Client: The target is a 2-isopropylmalate synthase LeuA allosteric (dimerisation) domain-containing protein, and the binder is a 94-residue minibinder.

Target sequence: MWHDLKLDKVSGIDKLVAEFTIWMIGVLPYAKMKVKVSETQDGLYTGKTDIAIKRKFDGYPEWAGGIGNTIEDALEKTIKNFNEMLQEDGIEKLTPEDIEYSEWSDF

Starting design: SDEIADILLSILEKFEKGEISVKEAAKELLKIKRVVAKYSYDSEEKKRARKAAKEIVEKGKPEKIEELAEILIEMAKSYPRVKERMLEEIRAIR

Predicted complex (target, then binder):
Amino acid sequence: MWHDLKLDKVSGIDKLVAEFTIWMIGVLPYAKMKVKVSETQDGLYTGKTDIAIKRKFDGYPEWAGGIGNTIEDALEKTIKNFNEMLQEDGIEKLTPEDIEYSEWSDF
Amino acid sequence: SDEIADILLSILEKFEKGEISVKEAAKELLKIKRVVAKYSYDSEEKKRARKAAKEIVEKGKPEKIEELAEILIEMAKSYPRVKERMLEEIRAIR
């Protein structure tokens, strides 16, 4: 069972267990975004968006994320976190200049 | 020793001694928040960090400097596997 694998020079293992396309037509500049959900060795699920919103109060990008006990819980929290940032900034529609994509090395 | 915590506590100490202003302390903390929050998966800690940051930036609340520093220390400790990468990025922006 991979949750118990301990290998030399390996600091930890996370399993990519789901990748979702999230359609937000009229809100996202390219209509959709990705949410990847991974499982940790402790059995928790982590979600993260591929795009960040550049926040109005400081201009810095912030990626949405969520932790849950199921894939669906992590997904829901991640999307809610994304929507909370939109609501906090009063954004109805994001432009390409308002977002930043994850680095390739964060894959 | 936790070098990221040492950096954050140094900023807080300088602020408490009056060596840097609220604006200067906020600037340094926001740079570090950008790095630490990037590695966080926890929506609740991310929300706490940005609410404290927003209150500093928009309302100039000096008590939120200590609160934000403490949140960032806790967040950085939650992700020990990426601590060296976080530290490298924090040093690069300073």

How does the binder sit?

Consultant: Every structure here, and every verdict on whether a swap helps, harms or preserves binding, is computed rather than measured. The binder's helices 2 and 3 lie against the target's Phe57, Asp58, Tyr60, Glu62 and Trp63, with helix 3 also reaching the target helix bearing Asn81 and Glu84. The loop between them meets the target strand at Gly66 and Ile67. Further along, binder Arg81 and Arg85 pair with target Asp14 and Asp106. Each variant is compared with the parent, the best design so far.

Client: Is R81L bad news for binding?

Consultant: Yes, the prediction is bad news. In this binder loop, leucine still rests against target Ser11 and Gly12 but cannot form arginine's salt bridge with Asp14. Binder Tyr41 gains a backbone hydrogen bond to target Ile67, which apparently does not make up for the lost charge pair.

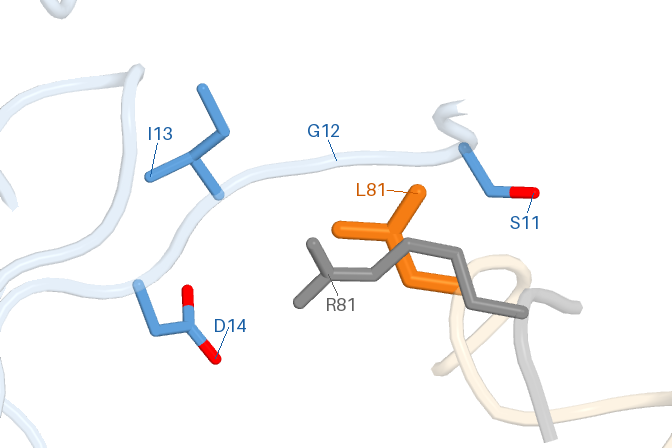
R81L beside target Ser11, Gly12, Ile13 and Asp14, with the old side chain gray, the new one orange and target residues blue. Here and below, any dashes link polar atoms that lie close in one sampled model; only those that persist from model to model count as bonds in the text.

Client: Is binding lost with D42M?

Consultant: Yes, predicted binding declines. Asp42, in the loop between the binder's helices 2 and 3, leans on target Ile67, whereas methionine finds no steady partner. The pose shifts, bringing binder Tyr79 onto Ile67 but breaking hydrogen bonds from binder Lys38 and Tyr41 to target Lys48 and Gly66. Aspartate often caps the start of a helix, so it may be holding this loop in shape.

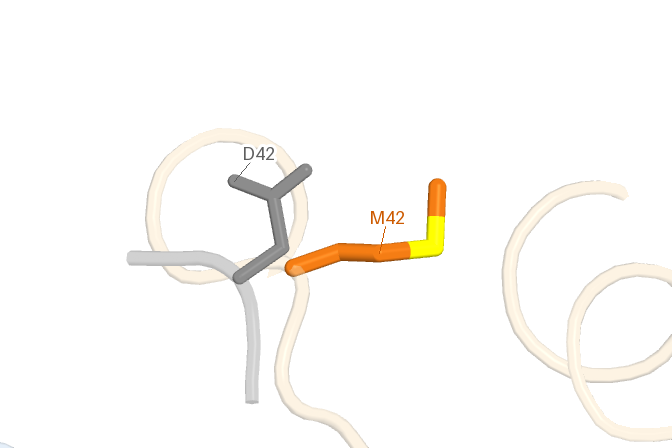
D42M, with the old binder laid onto the new pose and no target residue close enough to draw.

Client: True or false: the K33I variant would outperform the parent.

Consultant: False, it is predicted to underperform. Lys33 on binder helix 2 forms a salt bridge with target Glu62, while isoleucine, short and uncharged, makes no lasting contact. The binder shifts, and although its Arg34 picks up target Asp58, the hydrogen bonds to target Lys48 and Gly66 again break. The lysine probably helps position the helix.

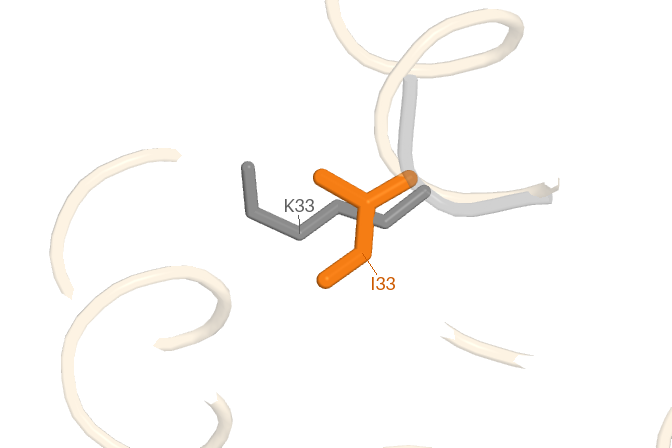
K33I, with the old binder overlaid on the new pose and no target residue near enough to show.

Client: Should I prioritize L30A when choosing which binders to make?

Consultant: No, deprioritize it; predicted binding falls sharply. Leu30 on binder helix 2 lies against target Asp58 and Tyr60. With alanine, the binder cannot be placed reliably. A lone methyl group is presumably too small to supply that packing.

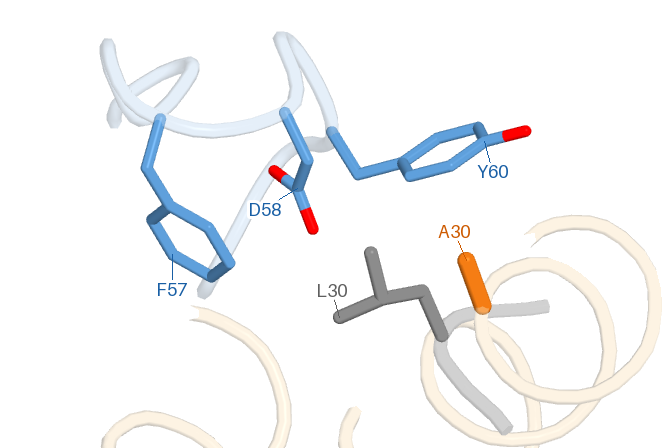
L30A with target Phe57, Asp58 and Tyr60.

Client: Does R50H spell bad news?

Consultant: No, the prediction is neither good nor bad. Arg50 on binder helix 3 touches target Phe57 and Met85 and bridges to Glu62, Glu84 and Glu88, but sits near the like-charged Arg55. Histidine gives up the bridges and rests against Arg55 and Phe57. Binder Lys33 also loses target Glu62, while Leu30 gains Phe57. Relief from repulsion may offset the lost attraction.

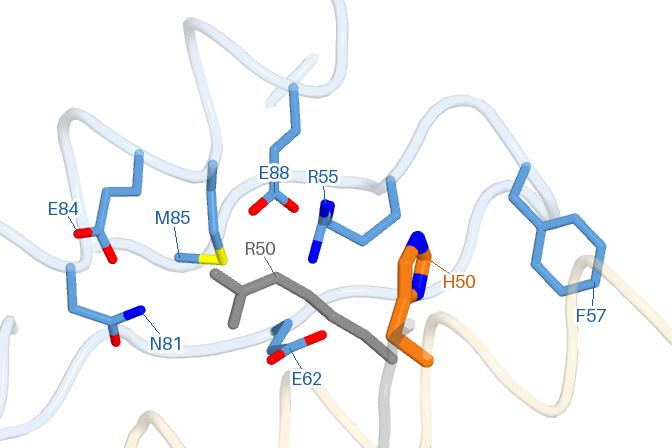
R50H among target Arg55, Phe57, Glu62, Glu84, Met85 and Glu88.

Client: Does K46R cost us binding?

Consultant: Yes, binding is expected to decline. Lys46 on binder helix 3 hydrogen-bonds to the backbone of target Trp63. Arginine trades that for a salt bridge with target Glu62 and a hydrogen bond to Asn81, while binder Lys33 moves from Glu62 to Asp58. The backbone bond may be worth more than these new contacts, and lysine's compact tip may suit it better.

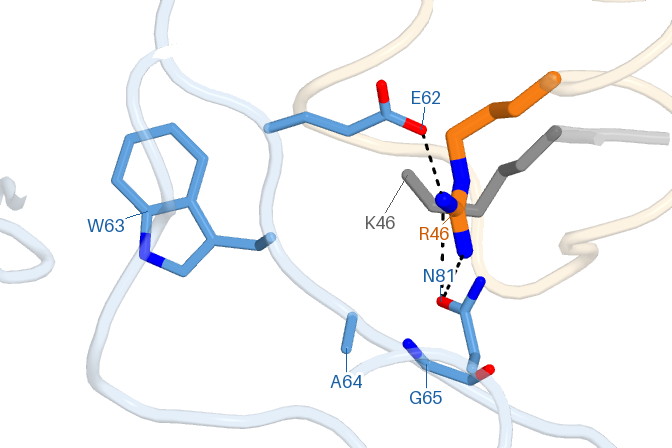
K46R near target Glu62, Trp63, Ala64, Gly65 and Asn81.

Client: True or false: R50K would beat the parent.

Consultant: False, it would underperform badly in the model. No dependable pose emerges, so there is nothing to compare with arginine's bridges to the target glutamates. Keeping the positive charge is not enough, and the contacts do not explain why lysine fares so much worse than histidine.

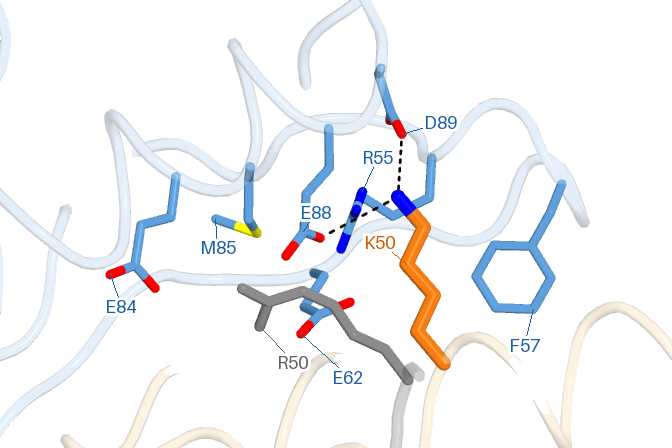
R50K with target Arg55, Phe57, Glu62, Glu84, Met85 and Glu88.

Client: Should S43T be a priority?

Consultant: No, move it down; predicted binding falls. Ser43, at the start of binder helix 3, sits against target Asn81. Threonine leaves the pose uncertain. It keeps the hydroxyl, so its extra methyl may crowd the site or disturb the helix.

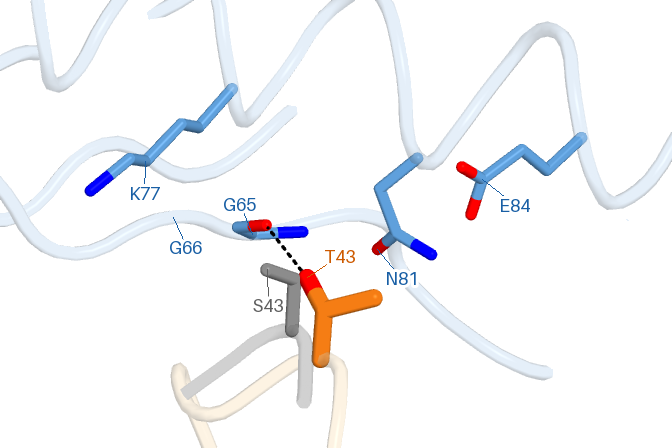
S43T near target Gly65, Gly66, Lys77, Asn81 and Glu84.

Client: Is Y41S bad news for the binder?

Consultant: Yes, it is, according to the prediction. Tyr41 in the binder loop covers target Thr46, Lys48 and Ile67, and its backbone hydrogen-bonds to that of Gly66. Serine only grazes Ile67, and the bond disappears. The ring likely steadies the backbone against the target strand.

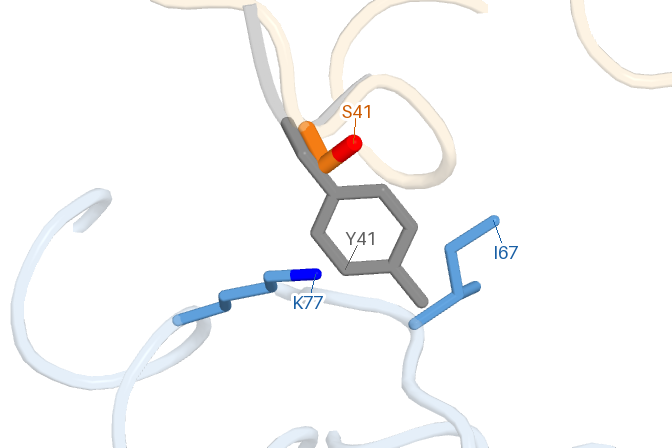
Y41S with target Ile67 and Lys77, the old binder laid onto the new pose.

Client: Is binding lost with K54H?

Consultant: Yes, modelled binding declines. At this position on binder helix 3, lysine and histidine both touch target Phe57, so the contacts leave the drop unexplained. Lysine's flexible chain may simply lie better along the ring.

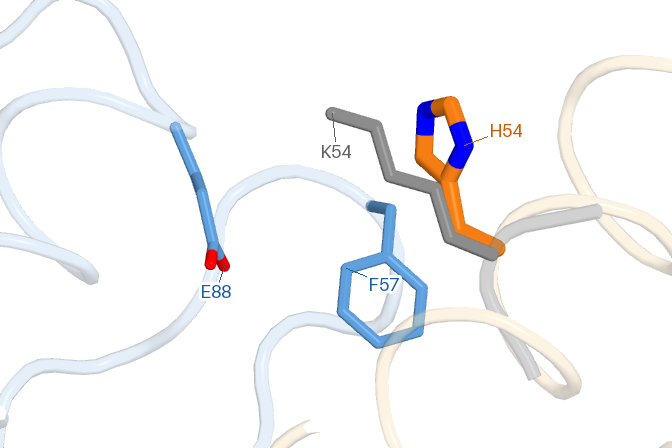
K54H beside target Phe57 and Glu88.

Client: True or false: R34A would outperform the parent.

Consultant: True, it is predicted to outperform it, and it becomes the new parent. Arg34 on binder helix 2 rests on target Tyr60 without forming a salt bridge, and alanine keeps that contact. The contacts do not reveal the gain, but alanine favors helices and has no long side chain to immobilize.

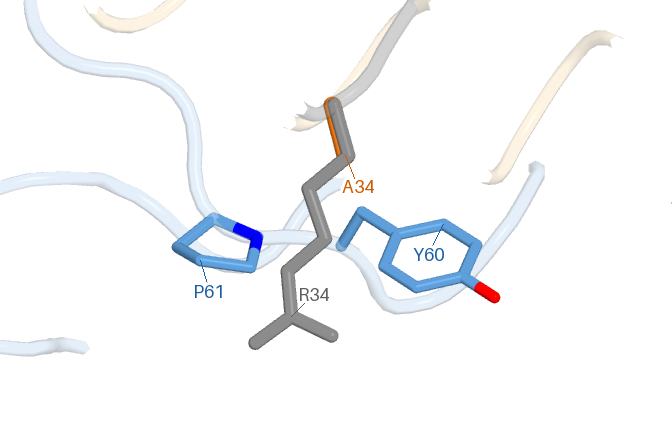
R34A against target Tyr60 and Pro61.

Client: Should I prioritize V57F?

Consultant: No, deprioritize it; computed binding falls steeply. The binder's Val57, on helix 3, nestles against the target's Phe57, but the larger ring holds no steady contact. Binder Lys46 also loses the salt bridge it has with target Glu62 in this parent, and binder Arg50 leaves target Met85. Phenylalanine is probably too bulky here.

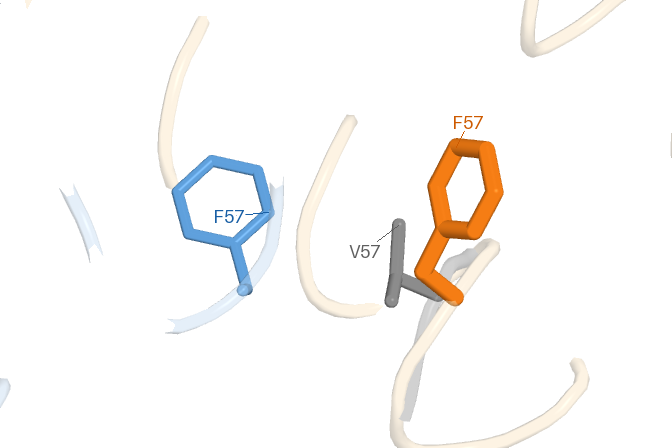
V57F on the binder, beside the target's own Phe57.

Client: Would L30W be bad news?

Consultant: Yes, very bad news for predicted binding. Tryptophan touches target Asp58 and Tyr60 as leucine does, and binder Lys33 gains a bridge to Asp58. However, binder Lys46, Arg50 and Val57 lose their respective contacts with target Glu62, Met85 and Phe57. The big ring may wedge helix 3 away. With alanine also faring poorly, position 30 seems to need a medium-sized side chain.

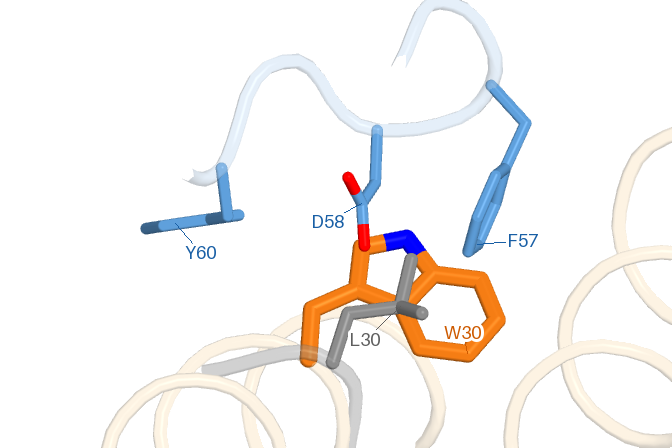
L30W with target Phe57, Asp58 and Tyr60.

Client: Do we lose binding with A37S?

Consultant: No, predicted binding is gained, and the swap joins R34A in the parent. Ala37 on binder helix 2 has no steady target contact, while serine just brushes target Glu62. Binder Lys46 trades its Glu62 bridge for contact with target Ala64, and binder Arg50 gains target Phe57 and Glu84 while giving up packing against Glu62 and Met85. A hydroxyl plausibly suits the nearby carboxylate, though so light a touch leaves the cause uncertain.

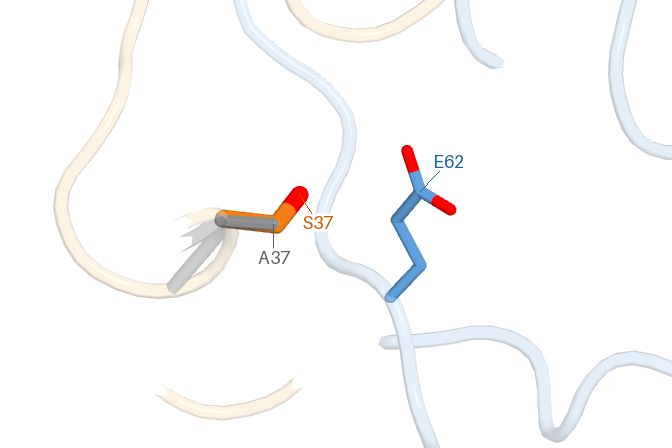
A37S next to target Glu62.

Client: True or false: R50L would do better than the parent.

Consultant: True, it is expected to outperform it, and it is carried forward with R34A and A37S. Leucine drops arginine's bridges to target Glu62, Glu84 and Glu88, escapes the repulsion from Arg55, and fits against Phe57 and Glu62. Binder Ser37 now hydrogen-bonds to Glu62, Lys46 leaves target Ala64 to bridge to Glu62 again, and Lys33 switches to target Asp58. Taken with histidine and lysine, tried on an earlier parent, this suggests that fit matters more than charge here.

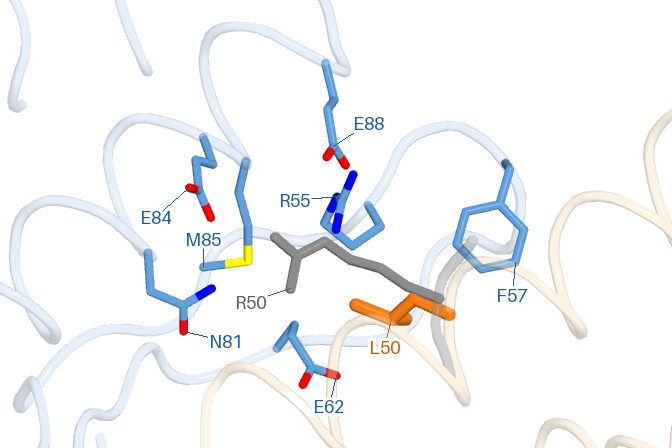
R50L among target Arg55, Phe57, Glu62, Glu84, Met85 and Glu88.

Client: Does K47F deserve priority?

Consultant: No, predicted binding falls. Lys47 on binder helix 3 pairs with target Glu84, whereas phenylalanine only skims Glu88. Binder Lys54 is no longer close to the like-charged target Arg55, but that apparently cannot compensate. An aromatic ring seems a poor match for this acidic patch.

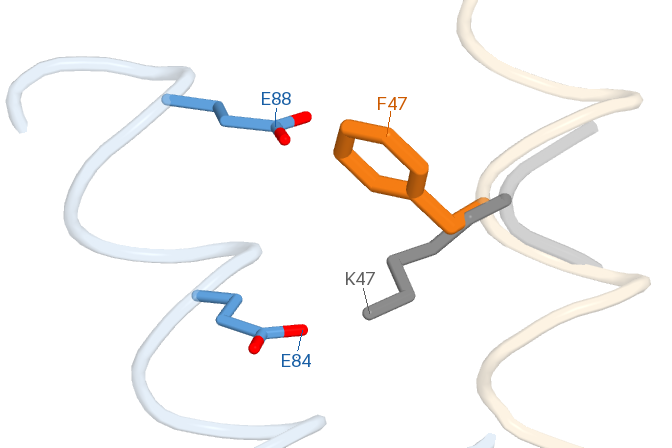
K47F near target Glu84 and Glu88.

Client: Is R81Y bad news for binding?

Consultant: Yes, the model says it is. Like leucine, tyrosine keeps the binder loop against target Ser11 and Gly12 but forfeits the salt bridge with Asp14. Both results point to a need for positive charge.

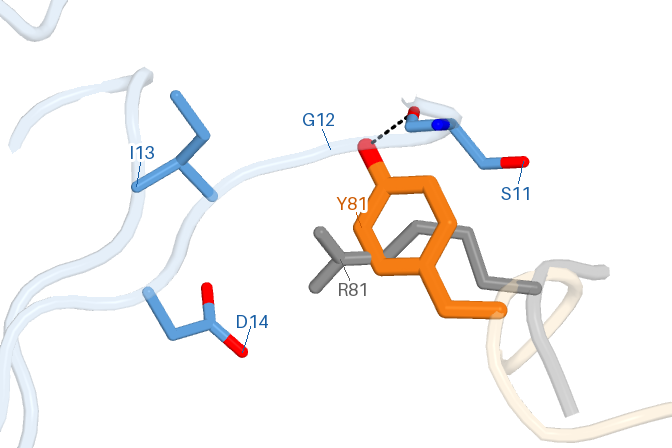
R81Y beside target Ser11, Gly12, Ile13 and Asp14.

Client: Which design comes out best overall?

Consultant: The one carrying R34A, A37S and R50L. It is predicted to bind far better than the start, with a confidently modelled interface.

Final design: SDEIADILLSILEKFEKGEISVKEAAKELLKIKAVVSKYSYDSEEKKRALKAAKEIVEKGKPEKIEELAEILIEMAKSYPRVKERMLEEIRAIR

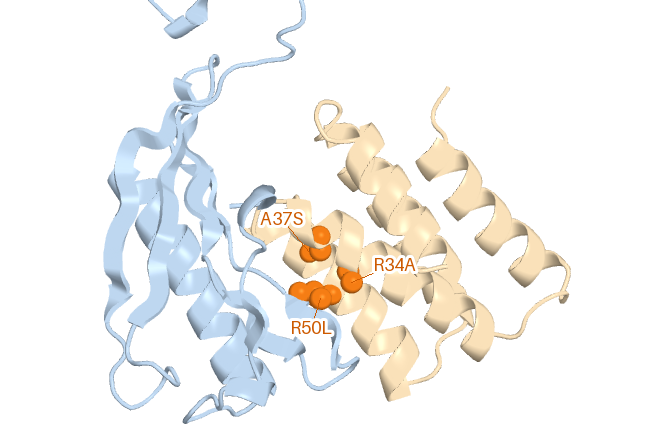
The whole final complex, with the target pale blue, the binder pale orange and side chains that differ from the start as orange spheres.

Client: What does this target want from a binder?

Consultant: The predictions favor well-fitting nonpolar side chains around target Phe57 and Tyr60: binder Leu30, Ala34, Leu50 and Val57, helped by the long chain of Lys54. They favor polar partners for the target's acids, with binder Lys33 at Asp58, Ser37 and Lys46 at Glu62, Lys47 at Glu84 and Arg81 at Asp14. Lys46 also reaches the backbone of target Trp63. Along the target strand at Gly66 and Ile67, they favor the binder's aromatic Tyr41, followed by the small, polar Asp42 and Ser43.

In the binder, they argue against large rings at 30 or 57, shrinking 30 or 41, and uncharged replacements at 33, 47 or 81. They also warn against assuming that similar residues are interchangeable, since K46R, R50K and S43T all lower predicted binding.